The surface that this minibinder covers on a DUF3108 domain-containing protein from Gammaproteobacteria is a sheet of strands bordered by loops. Aliphatic and aromatic side chains line much of it, with arginines and acidic residues nearby. The binder has 73 residues and three helices.

Target sequence: MIRLSAPVSSSVLALMLALTNNAFASELNAQQQALSQQLSQEQEQEQEQEQEPEQCSRSSNYDIYLSGIHTGTISRTETWRGETAVVTSKSEASILGIGTQYNQRAELSWSSATNEWITDKFHQKVTGFRARDMQATFSNNGRESRVDLDGDIESYASADIPLRDVDTLAIQIRQYLLQGRKQFALIRQASDAMERYQFYVQESLTTNIVPWGELILIPVEQTGAEEVTYYFAPSMDYQLIKARYHGIILQGLIELNHYSSSCGENVGSEPFS

Starting binder: SIEEILLILKLLEEVKKVFGGESPSTLKEILLKILAFVMFFKIFGDTNPGDVADDLLEELAKKKKKKKKKKKE

A model of the two together, with the target as the first chain:
Amino acid sequence: MIRLSAPVSSSVLALMLALTNNAFASELNAQQQALSQQLSQEQEQEQEQEQEPEQCSRSSNYDIYLSGIHTGTISRTETWRGETAVVTSKSEASILGIGTQYNQRAELSWSSATNEWITDKFHQKVTGFRARDMQATFSNNGRESRVDLDGDIESYASADIPLRDVDTLAIQIRQYLLQGRKQFALIRQASDAMERYQFYVQESLTTNIVPWGELILIPVEQTGAEEVTYYFAPSMDYQLIKARYHGIILQGLIELNHYSSSCGENVGSEPFS
Amino acid sequence: SIEEILLILKLLEEVKKVFGGESPSTLKEILLKILAFVMFFKIFGDTNPGDVADDLLEELAKKKKKKKKKKKE
């Protein structure tokens, strides 16, 4: 601390103080700037590493045959990111100049408390014949839902197992196969109802399927108002290969015609291990 | 099921009404396409198949009526 009672000229003192203060402030500012830049770079790297888990996708296309007639198509993409996933799908059909298209998006997350995938949000927009707009949000670990169907709002609740949109329901079936479950129930959140299904995993079989060649398939039988057999291929990370809808007169077949994946094996299974 | 059979019989009767000038093979193709379209909506668990069929028949009748009107003009 220099007191200015000395006879030093004001110009020299001001210059000395200016030079000293400016040099010291410049060094401190440069040091603070370098430290701040270093901390910002470290924080950005940590945030980037923590906020950007590895992401991968699985894409599939299906043909739909109903009563032996090619009626439509499905395209579906799963985007996996840590303990969350997004499923988008587009399904379309037309006959006799009348068409419909379903565009769907499901957002889902892993529940570590129950070791399962839970729907967070679901949006289904149908255009053309029987157009509608359905948006659903889920809470309480999937046990409650709020459905907005064209502005009409209804709430649903389950006492035992989560409510899920149809796209998340498929994800959870695969997870039960990965967990070795042989029987299980699921509830589908439809636009205006809760639909309970029971599933039975059957003995694997080996079959030759164009264009995939020889595959081991796991059949999963769904029972209830609709009887369906789903076929999953473990060699394709438990991808759904086909589904058969059983009826006496009305028969349905959905067949995989394209599959690609940037995911490693057992995508989505690490959160429950 | 009995409900499936009753729906098919209803659809056959309605298809004959709307498309009565067509050959039997054409009527069969139309019926099968209608059933396939109804089943598409059943697969998504959306609505009652009878309601879908009713709406579809109404739309097809409208298109046939428009086509007949344009042909006269």

All structures and binding outcomes described here come from computer prediction, and none has been measured. Initially, helix 2 lies across the sheet, helix 1 touches the loop containing the target's Ile249 and Leu250, and helix 3 runs past the target's Ile98, Phe129 and Arg130. Each variant alters the binder and is compared with the current lead, at first the starting design.

L6R/K42R/E59V alters all three helices. Leu6 has no steady contact, Lys42 rests against the target's Glu226, and Glu59 against its Phe129. The variant ranks about level with the lead, which stays. Arg42 forms a salt bridge with Glu226, Val59 touches the target's Ile98 as well as Phe129, and Arg6 remains uninvolved. These added contacts bring no net advantage.

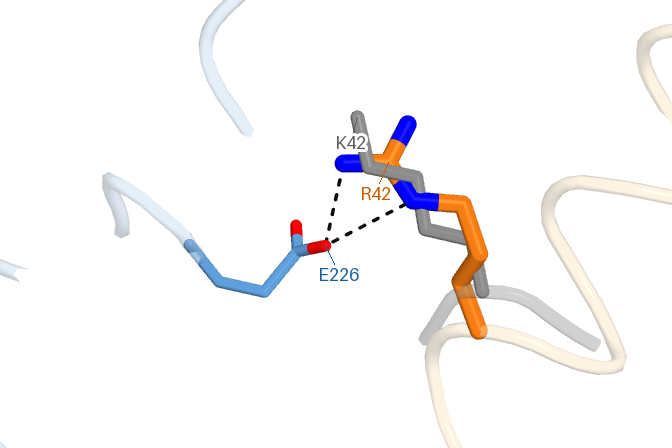
K42R beside the target's Glu226, with the old side chain gray, the new one orange and target residues blue. Only one of the repeated predictions is pictured each time, with dashes for its possible hydrogen bonds; some don't hold up in repeat predictions, and the text doesn't count them.

D55I replaces a helix 3 aspartate that packs against the target's Phe129 and forms a salt bridge with its Arg130. This variant ranks far lower. Ile55 still touches Phe129, but the bridge is gone, and the binder's Phe41 also loses Arg130. The carboxylate probably both offsets the arginine's charge and holds it in place, which a hydrocarbon cannot do.

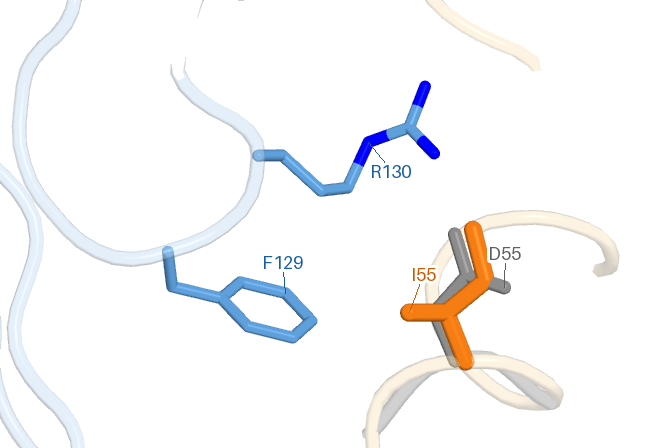
D55I with the target's Phe129 and Arg130.

In I2N/I8V/D46Y, Ile2 has no steady partner, Ile8 touches the target's Ile249, and Asp46, in the loop after helix 2, pairs with the target's Arg132. The combination ranks lower. Asn2 makes no steady contact and Val8 keeps Ile249, while Tyr46 lies against Arg130 and Arg132, hydrogen bonding to the former. Losing a charge pair is a plausible cause, though it is not tested alone.

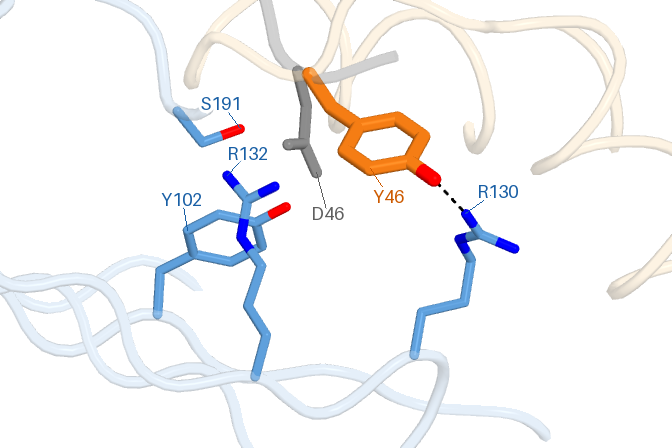
D46Y among the target's Tyr102, Arg130, Arg132 and Ser191.

K33Y/L35I/D55A changes two helix 2 residues along with Asp55, the partner of Arg130. Lys33 lies on the target's Ile95 and Leu96, and Leu35 on its Leu250. The result ranks below the lead. Tyr33 adds the target's Ile69 and Ile35 keeps Leu250, but Ala55 retains only Phe129. The missing salt bridge is again a likely contributor.

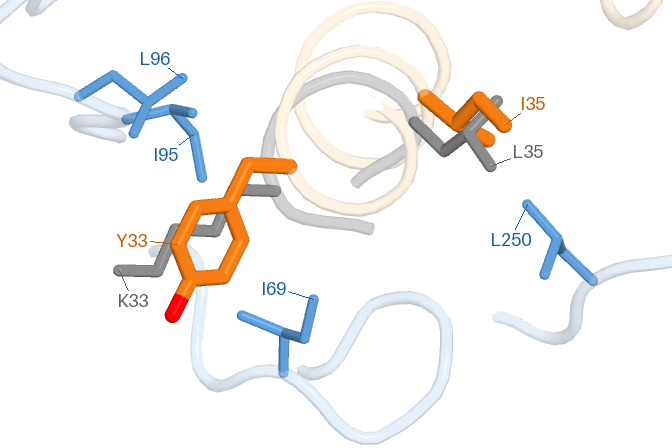
K33Y and L35I with the target's Ile69, Ile95, Leu96 and Leu250.

F41N/D55R/L60M joins another change at Asp55 to changes at two hydrophobic residues. Phe41 of helix 2 sits among the target's Thr100, Tyr102, Phe129 and Arg130, while Leu60 of helix 3 covers its Leu96 and Ile98. The ranking falls sharply. The binder shifts, neither Asn41 nor Met60 holds a steady contact, and Arg55 lies against Phe129 and the like-charged Arg130. Lost packing and charge repulsion may both matter.

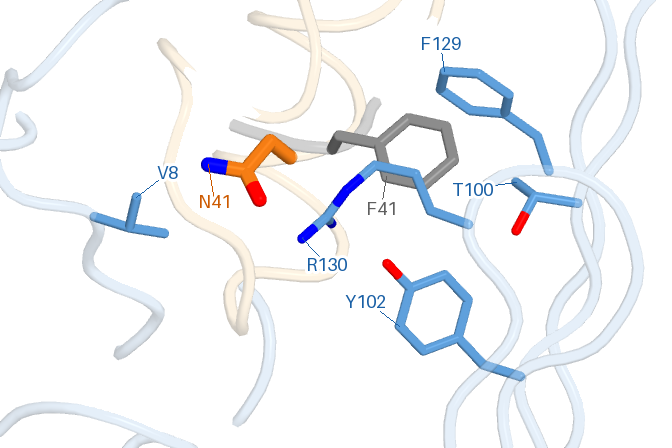
F41N with the target's Val8, Thr100, Tyr102, Phe129 and Arg130.

V52Y enlarges a helix 3 residue that touches the target's Arg130. It ranks much lower than the lead. Tyr52 keeps that contact and hydrogen bonds to the target's Arg132, yet the binder's Phe41 loses Arg130, as it does with D55I. The large ring may disturb the seating of this arginine.

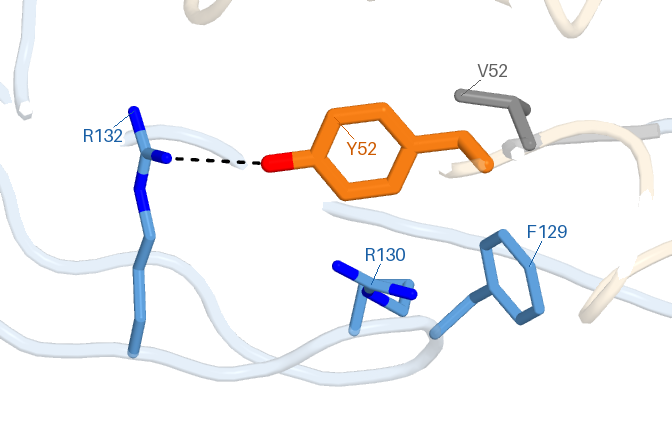
V52Y near the target's Phe129, Arg130 and Arg132.

E4R reverses the charge of a helix 1 residue that rests on the target's Leu250. This design ranks lower. Arg4 touches the neighboring Ile248 instead, and small contacts rearrange elsewhere. Glutamate can accept hydrogen bonds from a loop's backbone whereas arginine's side chain donates them, but the contacts here do not establish the cause.

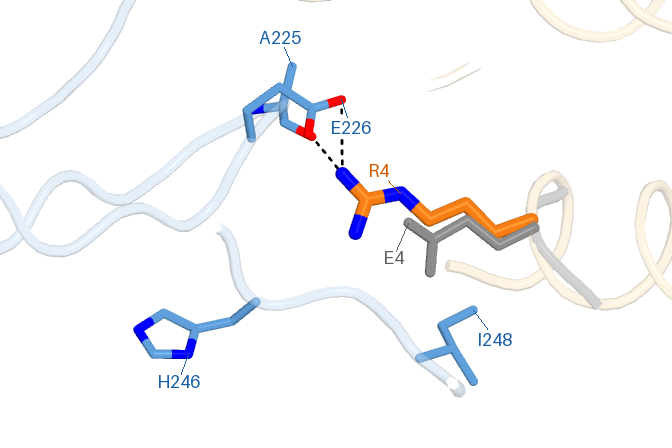
E4R with the target's Ala225, Glu226, His246 and Ile248, the old binder laid onto the new pose.

F41H puts a smaller, polar ring in place of the one that meets the target's Thr100, Tyr102, Phe129 and Arg130. The variant ranks higher and becomes the current lead. His41 keeps all four contacts and adds a hydrogen bond to Tyr102. Histidine probably suits this partly polar site because it combines a flat packing face with hydrogen bonding nitrogens. Asparagine, polar but without a ring, held no steady contact in the earlier triple change.

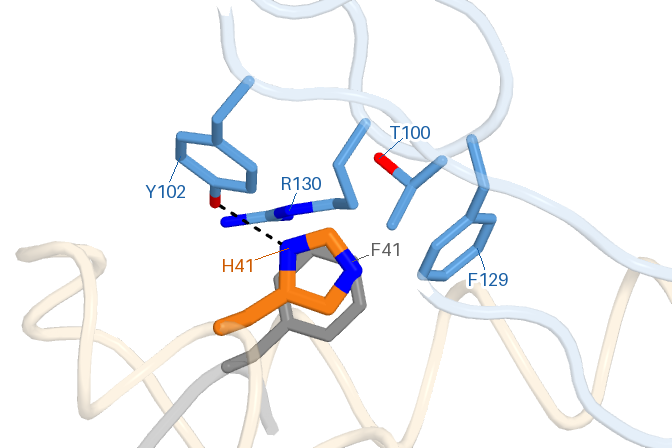
F41H among the target's Thr100, Tyr102, Phe129 and Arg130.

D55Y/L56F/L60V reworks helix 3 of this new lead. Asp55 bridges to Arg130, Leu56 packs against the target's Ile95, Ile98 and Phe129, and Leu60 against its Leu96 and Ile98. Together the changes rank far lower. Phe56 adds Leu96, but Val60 only grazes Ile98, and Tyr55 touches Phe129 and Arg130 without a charge pair. The loss fits the other replacements of Asp55, although the shorter Val60 may share responsibility.

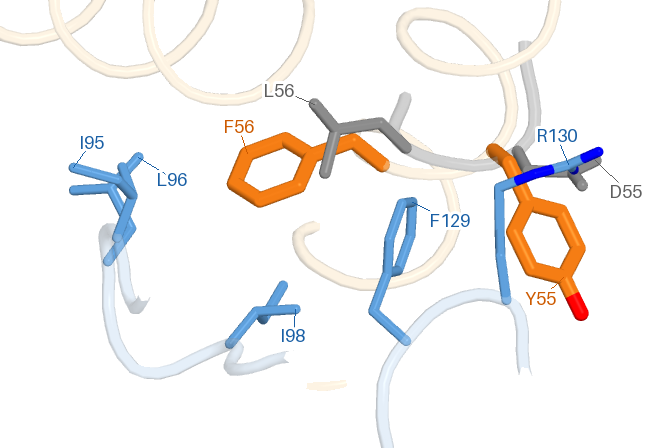
L56F and D55Y with the target's Ile95, Leu96, Ile98, Phe129 and Arg130.

G45Y adds a side chain just after helix 2, where glycine only brushes the target's Arg132, Arg188, Ala190 and Ser191. A lower ranking follows. Tyr45 packs against the target's Tyr102, Val126 and Arg132 and hydrogen bonds to Tyr102, while the backbone of the binder's Phe44 switches its hydrogen bond from Gln124 to Arg188 of the target. The loop may need glycine's small size or conformational freedom.

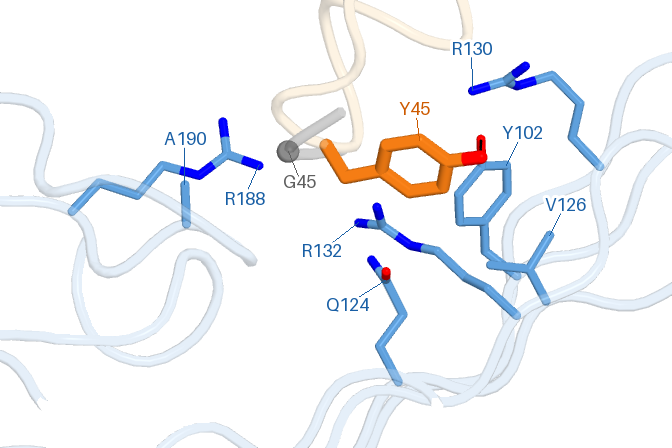
G45Y with the target's Tyr102, Gln124, Val126, Arg130, Arg132, Arg188 and Ala190.

F44M replaces the ring at the end of helix 2, which touches the target's Ile64, Ile74, Ser91 and Tyr102. The ranking is essentially unchanged, and the change is not kept. Met44 retains Ser91, Tyr102 and the backbone bond to Gln124, exchanging the isoleucines for the target's Ala14. A flexible hydrophobic chain apparently serves as well as a ring.

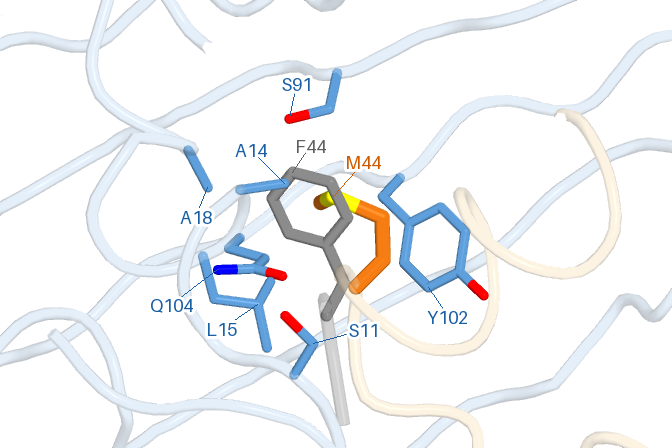
F44M with the target's Ser11, Ala14, Leu15, Ala18, Ser91, Tyr102 and Gln104.

I43L moves the branch point of a helix 2 residue that packs against the target's Tyr245 and bonds through its backbone to Arg188. It ranks alongside the lead without replacing it. Leu43 preserves both interactions, so either aliphatic shape seems acceptable.

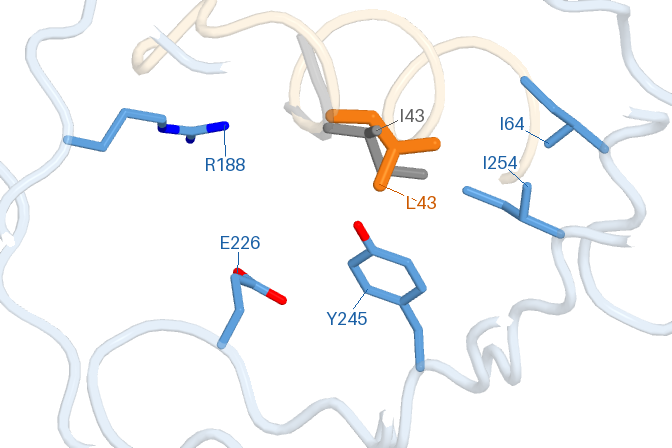
I43L with the target's Ile64, Arg188, Glu226, Tyr245 and Ile254.

A36E places a charge in helix 2 where a methyl group meets the target's Leu66. The variant ranks lower. Glu36 reaches Leu66 and Leu250, while the binder's Phe37 and Phe40 lose the target's Ser94 and Ser91, respectively. A carboxylate among leucines probably sheds water without compensation, and its bulk may nudge the helix.

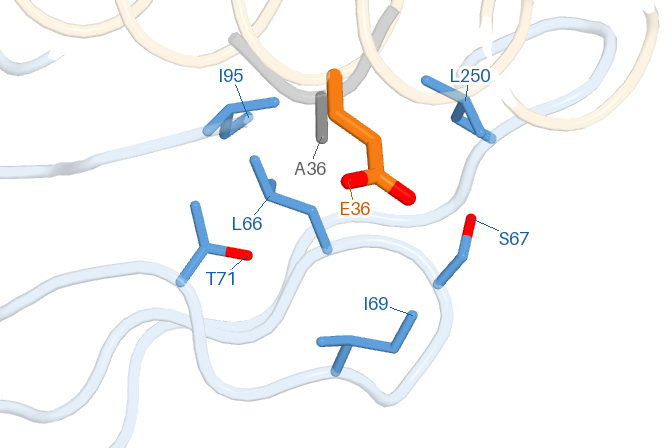
A36E with the target's Leu66, Ser67, Ile69, Thr71, Ile95 and Leu250.

A36G/M39F/F44M redistributes bulk along helix 2. Ala36 touches the target's Leu66, Met39 its Leu66, Tyr245 and Leu250, and Phe44 the patch around its Ile74 and Tyr102. This combination ranks higher and takes over as the current lead. Gly36 makes only glancing contact, Phe39 spans the target's Ile64, Leu66, Tyr245 and Gly252, and Met44 packs against Ile74, Ser91 and Tyr102. The new ring may fill the space above Gly252, with Gly36 making room. Since F44M alone was neutral, the other changes probably matter, but neither is isolated.

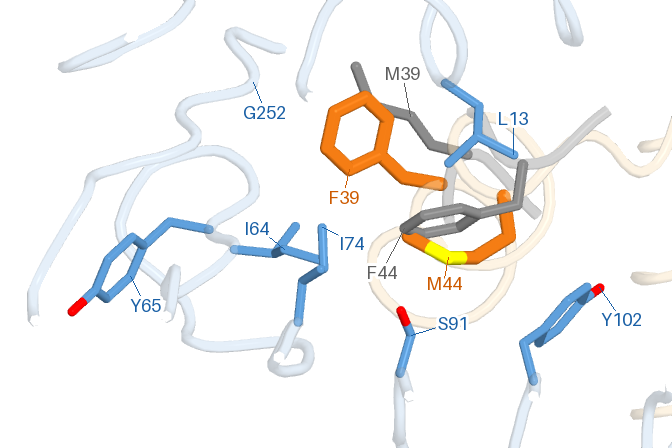
F44M and M39F with the target's Leu13, Ile64, Tyr65, Ile74, Ser91, Tyr102 and Gly252.

L32Q makes a helix 2 residue polar where it just grazes the target's Ile69 and Leu250. The ranking holds steady and the lead stays. Gln32 still skims Ile69, suggesting a peripheral position with little need for hydrophobicity.

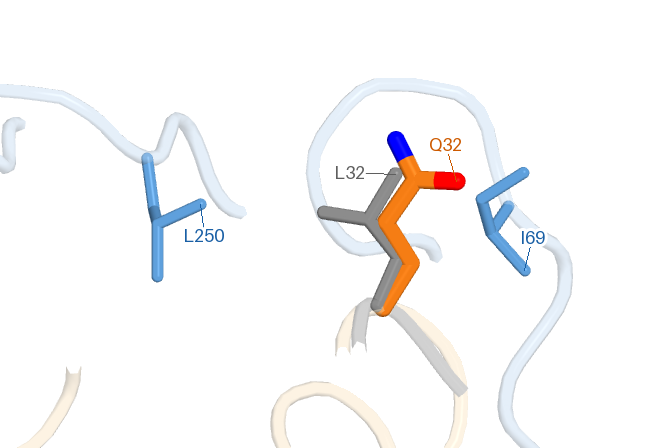
L32Q near the target's Ile69 and Leu250.

I8V shortens the helix 1 residue that now touches the target's Ile249 and Leu250. It ranks about the same and is not adopted. Val8 gives up Leu250, while the binder's Glu4 gains Ile249. This neutral result suggests that I8V was not the main liability in I2N/I8V/D46Y, although the background differs.

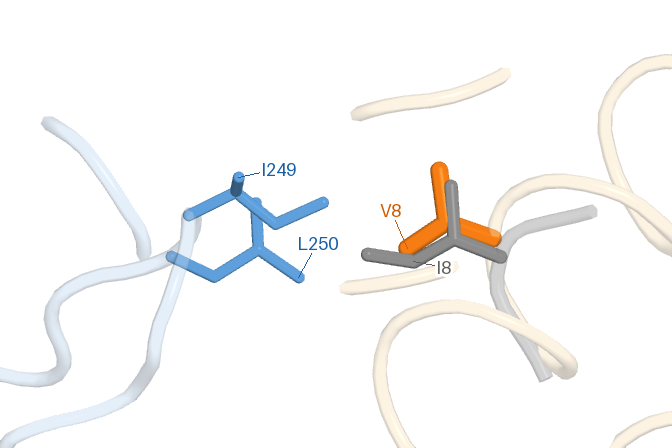
I8V beside the target's Ile249 and Leu250.

The best design overall carries A36G/M39F/F41H/F44M. It ranks higher than the start, and its interface is predicted with confidence.

Final binder: SIEEILLILKLLEEVKKVFGGESPSTLKEILLKILGFVFFHKIMGDTNPGDVADDLLEELAKKKKKKKKKKKE

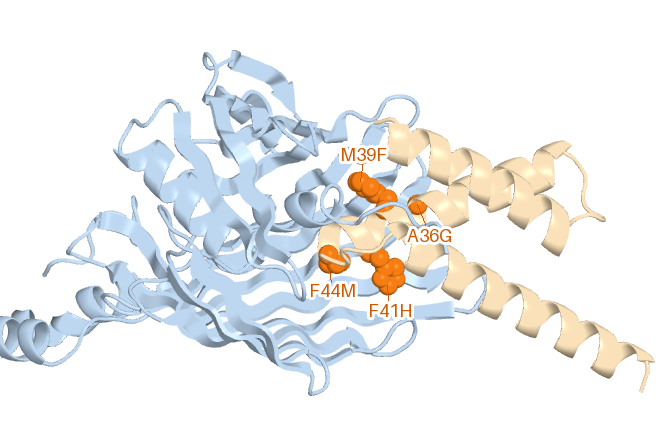
The whole final complex, with the target pale blue, the binder pale orange and side chains that differ from the start as orange spheres.

The predictions favor a hydrophobic helix 2 on this target's sheet. The binder's Phe37 and Phe40, never varied, form a broad contact with the strands. Around them, the preferred arrangement is a small residue at 36 combined with phenylalanine at 39, histidine at 41 to pack and hydrogen bond with the target's Tyr102, isoleucine or leucine at 43, and methionine or phenylalanine at 44. In helix 3, Leu56 and Leu60 cover the hydrophobic edge around the target's Ile98.

The modelled interface also favors acidic binder residues at its margins. Asp55 is the clearest case, since every variant lacking it ranks lower. In the final model both Asp55 and Asp46 pair with the target's Arg130, and Glu4 hydrogen bonds to the backbone of the target's Ile248, Ile249 and Leu250. Binder positions 8 and 32 tolerate the modest changes tried. The predictions argue against removing the charge at 55, arginine at 4, glutamate at 36, and bulky tyrosines at 45 or 52, even when those rings add hydrogen bonds.